Shaping a minibinder against a heme-degrading domain

The target was a heme-degrading domain-containing protein from Limosilactobacillus, possibly just one domain of it: MDSNSILEEEQAITLPYFGLEQVDELATLFSKVDPVAFQKVCIKVVLNNREVYFHAGIQTSKENNDWVTRKFNVTNMFDHCSLYVKTLWADQPAAFFNSYGLSHRDFALVGGALPIITKGNGNIGILVISGLTDTEDHEFGVKVLKQLKHQLLS

The starting design was a minibinder of 71 residues: LEELVRFVEENGVPVNEYRGDGAVIREYSMEVDTPEGRRTVNPVIQRSREGEIAYLTVTDEDNEVLAQFVV

Here is the predicted structure of the unmutated complex.
């Protein structure tokens, strides 16, 4: 998937609104959308700089928690899907870390972190998934956010 | 590229390892001889969990990029 396609995807997942009631709604969708993946992933939701949801799948470990943090930091810094940032730097991964003075300890240049975007308020939160491949984590997040959007617009 | 990656893995001093989402990232420290003398470099290798190489990057001790090999 190229960077322009991911930017278009960010528009497609833009929600009409998102607050704590929608965090509860979103939380029910992860296991409904893919109950097998739900056991394999850690999921973090941040809203207005506050962690408002965390799930540690039964097959996960602290490695997944740490990877969630590393992906979160990419999207938090750059305001785009971590997969988008990865595609921008795909040919120059060392230059990404060098240009911003970043460490692999704190940043993972991989997919699976997605901004939570609302119409009129922009990026207000972050959804992070770790436990599948990075593209599968990204796709799972997109699928769940699209499902939530469908419910909110219906 | 496989030969360079193996050389680093066999001769480098492991510094850190990070795992997640089917990836393994390993950081090394190595001393190499250059025309200007012996220098420290810091290779980083990313492999998939299945062992496929994604990249090898090399920086110097001042964090300047010396080489990048991306698959």

The site combined helices and loops. On one side, the target presented E63, W67, R70 and K71, along with a stretch from S130 to D137. Nearby lay a loop bearing H104 and R105, and on the other side ran the segment from D91 to N98. The binder met this surface with its strands and their connecting loops.

All structures here were computed, and every effect on binding is a prediction that has not been tested by experiment. A script chose the mutations, and each trial was built on and compared with the best design so far, the incumbent.

The first trial, E27->F, came out far behind the starting design in the prediction. The binder's E27, on its second strand, had rested against the target's H104. With phenylalanine there, the binder could not be placed reliably, so there were no new contacts to read. An aromatic ring can pair well with histidine, but this one may have been too bulky, or the acid may have suited a loop that also carried R105.

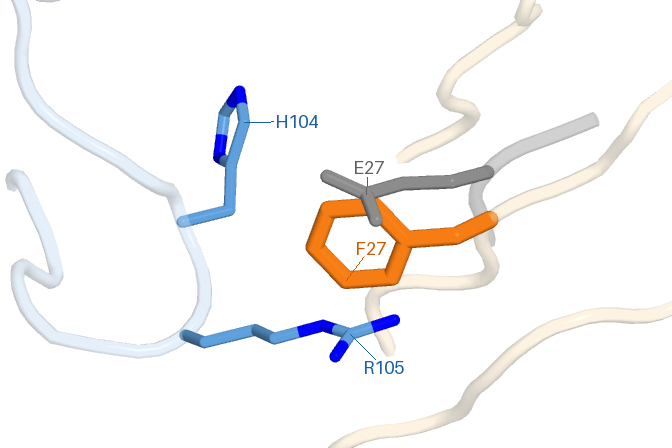
E27->F beside the target's H104 and R105, with the old side chain in gray, the new one in orange and target residues in blue. Only one of the repeated predictions is pictured each time, with dashes for its possible hydrogen bonds; the text counts only contacts that most of the models share.

The second trial, E27->H/Q68->W, also fell far behind and gave no dependable model of the complex. Besides replacing the acid next to H104, it altered the binder's fifth strand, where Q68 had touched the target's Q92 and A94 and hydrogen bonded to the A94 backbone. Tryptophan would struggle to reach a backbone the way a slender glutamine does, though either mutation could have caused the loss.

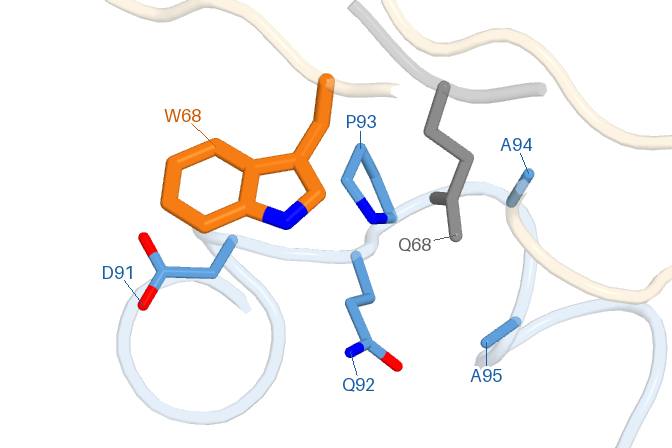
Q68->W with the target's D91 through A95.

With Y18->Q/T57->M, the third trial, the prediction again dropped far behind, and the binder's position became uncertain. Its Y18 had lain against the target's R70, H104 and R105, while its T57 touched A94. A tyrosine ring offers arginine and histidine a broad, flat face that glutamine cannot match. That was a plausible cost, but methionine also brought a longer chain to the contact with A94.

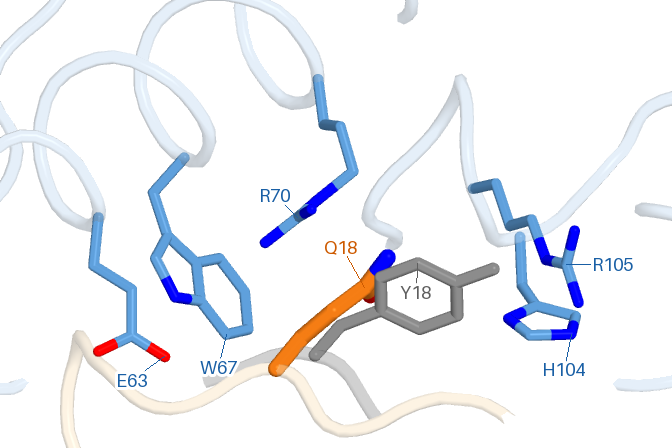
Y18->Q amid the target's E63, W67, R70, H104 and R105.

The fourth trial made the single mutation N16->L and landed far behind. N16, on the binder's first strand, had made no consistent contact with the target, yet the variant had no trustworthy docked arrangement. The contacts did not explain this result.

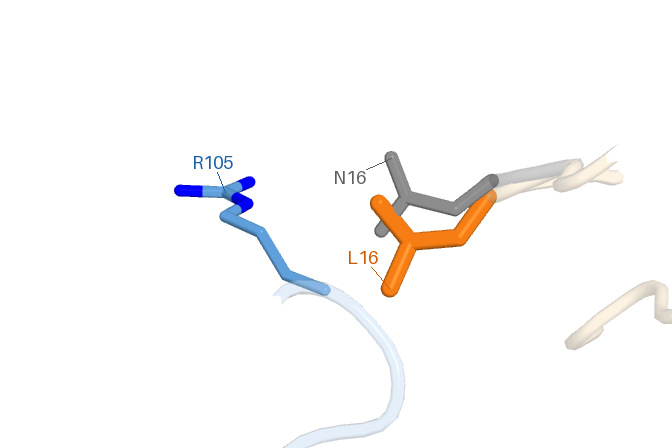
N16->L near the target's R105, overlaid on the incumbent's pose.

In the fifth trial, V65->D came out behind, by a smaller margin than the earlier variants, though its placement was also unreliable. V65 sat in a binder loop against the target's A94 and N98. Aspartate replaced a small nonpolar surface with a charge, which would presumably be costly to shield from water beside an alanine methyl group.

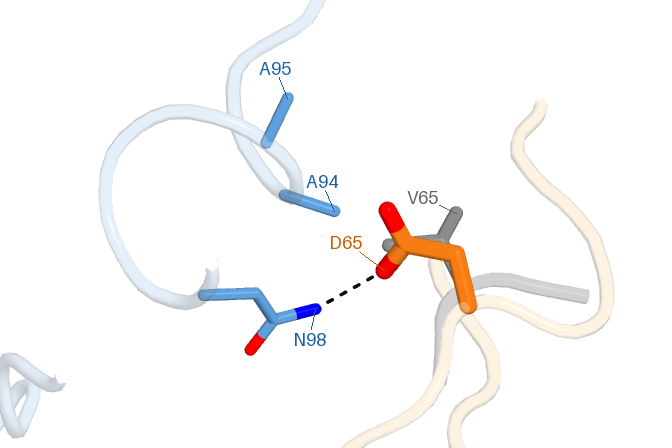
V65->D with the target's A94, A95 and N98.

The sixth trial, Q68->V, finished far behind, with no credible bound model. Valine generally suits a strand, but it is short and has no polar tip. It could not have reproduced glutamine's side-chain hydrogen bond to the target's A94 backbone, which suggested that reach and polarity mattered here.

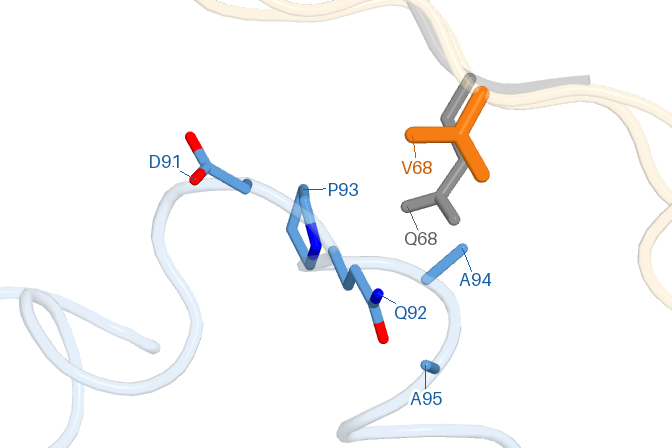
Q68->V alongside the target's D91 through A95.

The seventh trial, Q68->E, came out ahead in the prediction. Like glutamine, the binder's new glutamate touched the target's Q92 and A94 and hydrogen bonded to the A94 backbone. The contacts therefore did not show why it was preferred. One possibility is that a carboxylate, with the same reach, accepts a hydrogen bond from a backbone NH more strongly than an amide does. The E68 design became the incumbent.

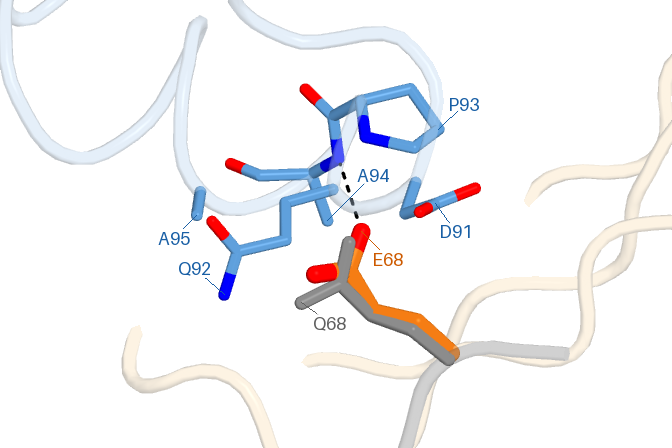
Q68->E facing the target's D91 through A95.

For the eighth trial, R19->L, the prediction was far behind the new incumbent, and the complex was poorly defined. The binder's R19 had leaned against the target's E63. Although that contact was not a salt bridge, a long, positive side chain is a natural neighbor for glutamate. Leucine gave up both the length and the charge, and either may have mattered.

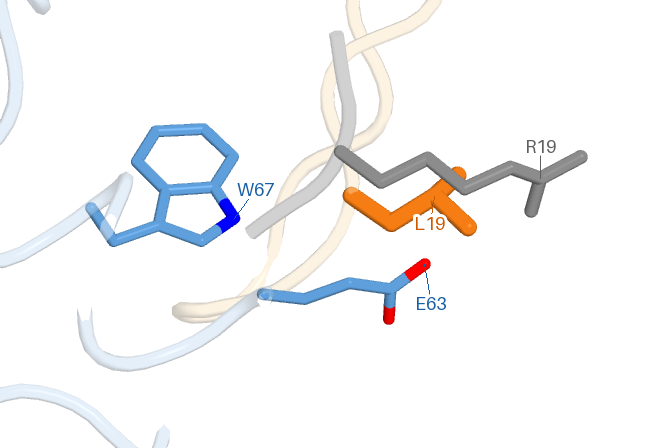
R19->L with the target's E63 and W67.

The ninth trial paired I25->Y/T57->I and trailed far behind, without a reliable placement. The binder's I25 had touched the target's H104, and T57 had touched A94. Both replacements were larger and may have crowded surfaces that already met. Position 57 had now been enlarged in two losing variants, but never alone, so its share remained unknown.

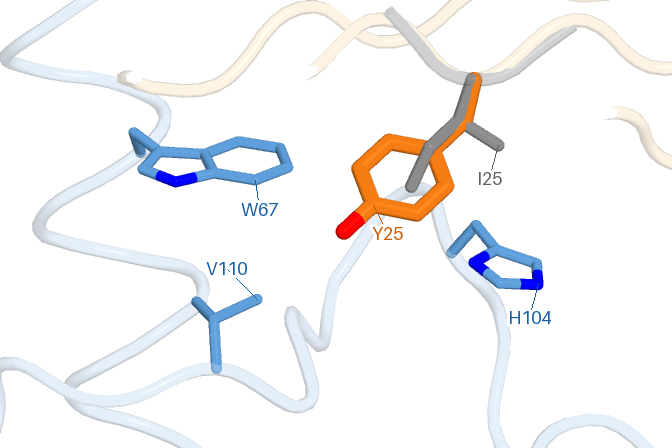
I25->Y near the target's W67, H104 and V110, overlaid on the incumbent's pose.

The tenth trial, R19->H/R49->L/V65->H, was likewise far behind, and no bound arrangement could be trusted. In the incumbent, the binder's R19 touched the target's E63, and R49, from a loop, formed a salt bridge with that same glutamate. The variant removed both arginines and put a polar ring where V65 had met A94 and N98. Positions 19 and 65 had each suffered from a single substitution already, so the result said little about R49.

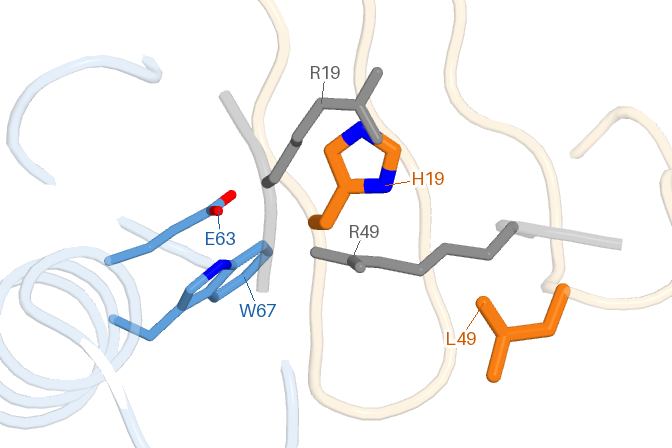
R19->H/R49->L with the target's E63 and W67.

In the eleventh trial, V44->F/Y55->F came out far behind, again leaving the binder's location in doubt. V44, on its third strand, had touched the target's H104, and Y55, on the fourth, had lain against P93. The first mutation added considerable bulk, while the second only removed a hydroxyl. Crowding near H104 was a reasonable guess, but this pair alone could not establish it.

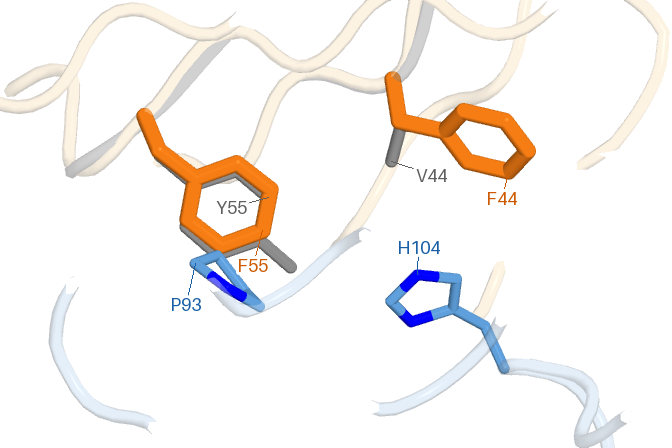
V44->F/Y55->F with the target's P93 and H104.

The twelfth trial, A23->I/R26->T/R49->A, moved ahead of the incumbent. On the binder's second strand, A23 had made no regular contact, whereas isoleucine reached the target's W67 and V110. The binder's Y18 also gained contact with W67. Position 26 stayed off the interface, and A49 gave up the salt bridge to E63, which was evidently dispensable in this combination. Covering the tryptophan with a nonpolar side chain was an attractive explanation, although no variant isolated it. All three mutations were carried forward.

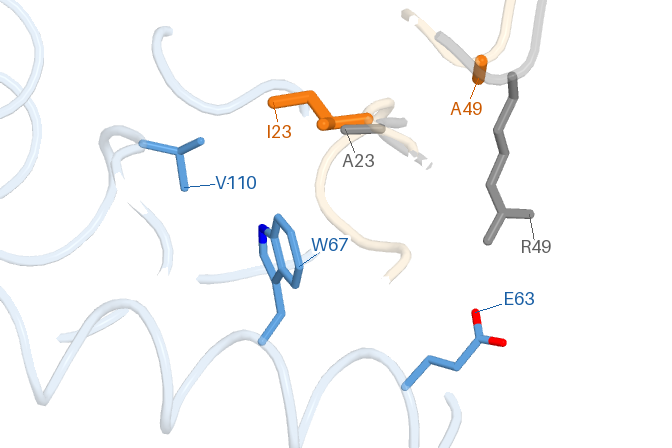
A23->I/R49->A with the target's E63, W67 and V110.

The thirteenth trial, I23->L/E68->Q, came out about level in the prediction. Leucine met the target's W67 and V110 as isoleucine had, and the restored glutamine kept the contacts with Q92 and A94 while adding a hydrogen bond to the A95 backbone. Elsewhere, the binder's R19 backbone bonded to W67, and its D21 gained a backbone-to-backbone bond with D134. In exchange, D21 lost a hydrogen bond to W67 and its contact with T133, and I25 parted from H104. These shifts may have offset one another, and the incumbent kept I23 and E68.

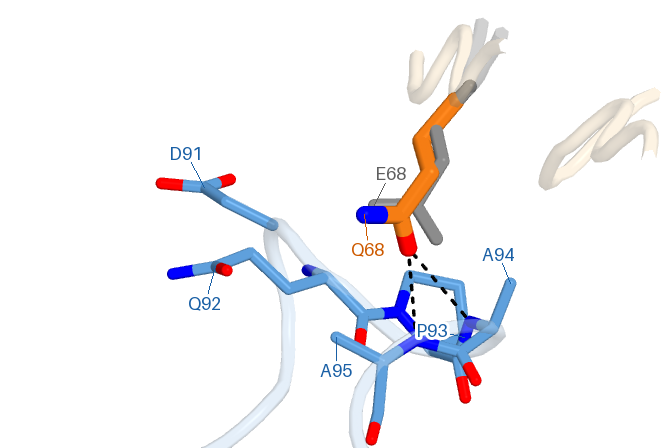
E68->Q next to the target's D91 through A95.

With V15->E/N16->A, the fourteenth trial, the design came out ahead. Neither position on the binder's first strand engaged the target consistently, before or after. Indeed, Y18 lost its contact with W67 and I23 lost V110, so the contacts offered no explanation for the gain. An effect on the binder's own fold or surface charge was possible. The result also hinted that the earlier trouble at position 16 came from introducing leucine more than from losing asparagine. This variant became the incumbent.

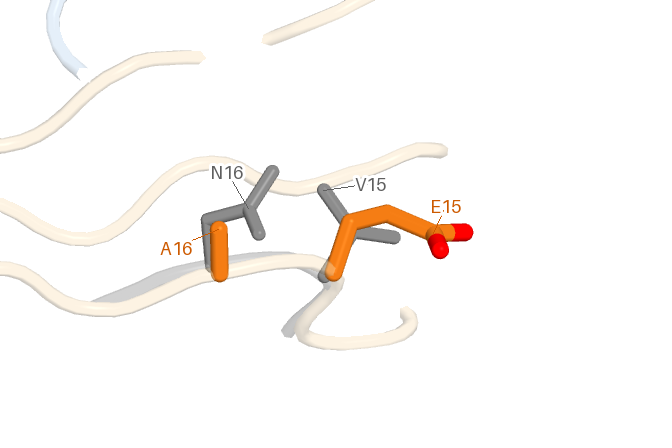
V15->E/N16->A, with no target residue close enough to be drawn.

The fifteenth trial, D21->L, fell far behind and yielded no convincing complex. From a binder loop, D21 had formed a salt bridge with the target's K71 and hydrogen bonds to W67, S130 and the G131 backbone, while nestling against W67, L132 and T133. It also sat near the target's D137, a like charge. Leucine would remove that repulsion, but its side chain could make none of the polar bonds, and that was probably much the greater cost.

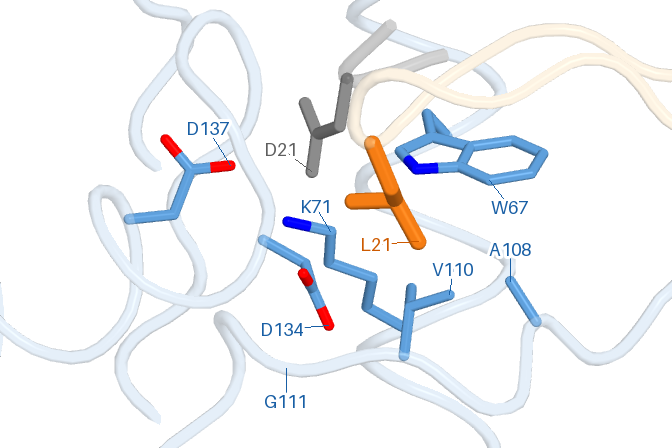
D21->L among the target's W67, K71, V110, G111, D134 and D137, overlaid on the incumbent's pose.

The sixteenth trial, Y55->F on its own, came out behind in the prediction. The ring still lay against the target's P93, the binder's I23 regained V110, and E68 picked up a contact with P93. However, V65 lost N98, and E68 lost a hydrogen bond that it made to the A95 backbone in the incumbent. The tyrosine hydroxyl had no hydrogen bond of its own to the target, so it may have helped indirectly, by setting the position of the neighboring strand and loop. Tyrosine was retained.

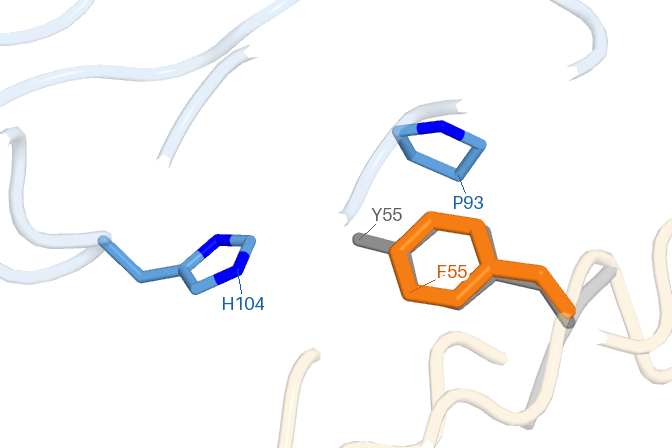
Y55->F with the target's P93 and H104.

The best design overall was therefore the one from the fourteenth trial, carrying V15->E/N16->A/A23->I/R26->T/R49->A/Q68->E. It came out far ahead of the start in the prediction, with a confidently modeled interface.

Its sequence was: LEELVRFVEENGVPEAEYRGDGIVITEYSMEVDTPEGRRTVNPVIQRSAEGEIAYLTVTDEDNEVLAEFVV

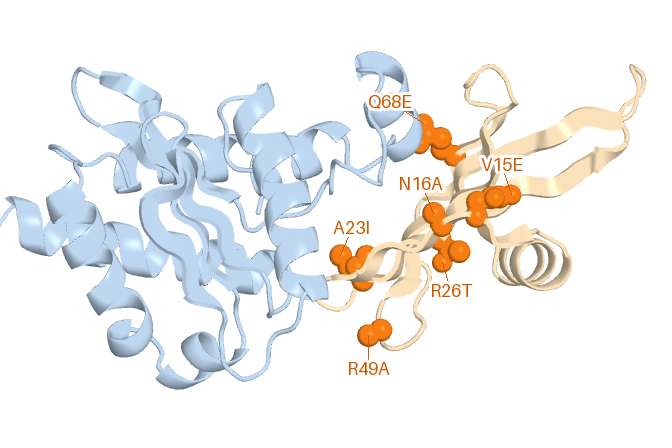
The whole final complex, with the target in pale blue, the binder in pale orange and the side chains that differ from the start as orange spheres.

So what did this target want from a binder? The predictions favored aspartate at binder position 21, bonded into the target's polar cluster of K71, W67, S130 and G131. Close by, they favored arginine at 19 beside E63, and isoleucine or perhaps leucine at 23 against W67, though those two were only tested with other mutations. Around the target's H104, the preferred designs kept Y18, which also met R70 and R105, together with I25, E27 and V44. Of those four, only E27 was tested alone.

Along the target's D91 to N98 segment, the predictions favored a slender polar side chain at binder position 68 that could reach the A94 backbone, with glutamate ahead of glutamine in the one direct comparison. They also favored tyrosine at 55 against P93 and a small nonpolar residue at 65. The binder's T57, N63 and V70 completed that face.

The changes to avoid, on this computed evidence, were nonpolar replacements at 19, 21, 27 or 68, an acid at 65 and leucine at 16. Larger rings near H104 appeared only in variants that fell behind. The designs that advanced kept the polar anchors intact, and at the interface added only modest nonpolar bulk, beside W67, where there seemed to be room.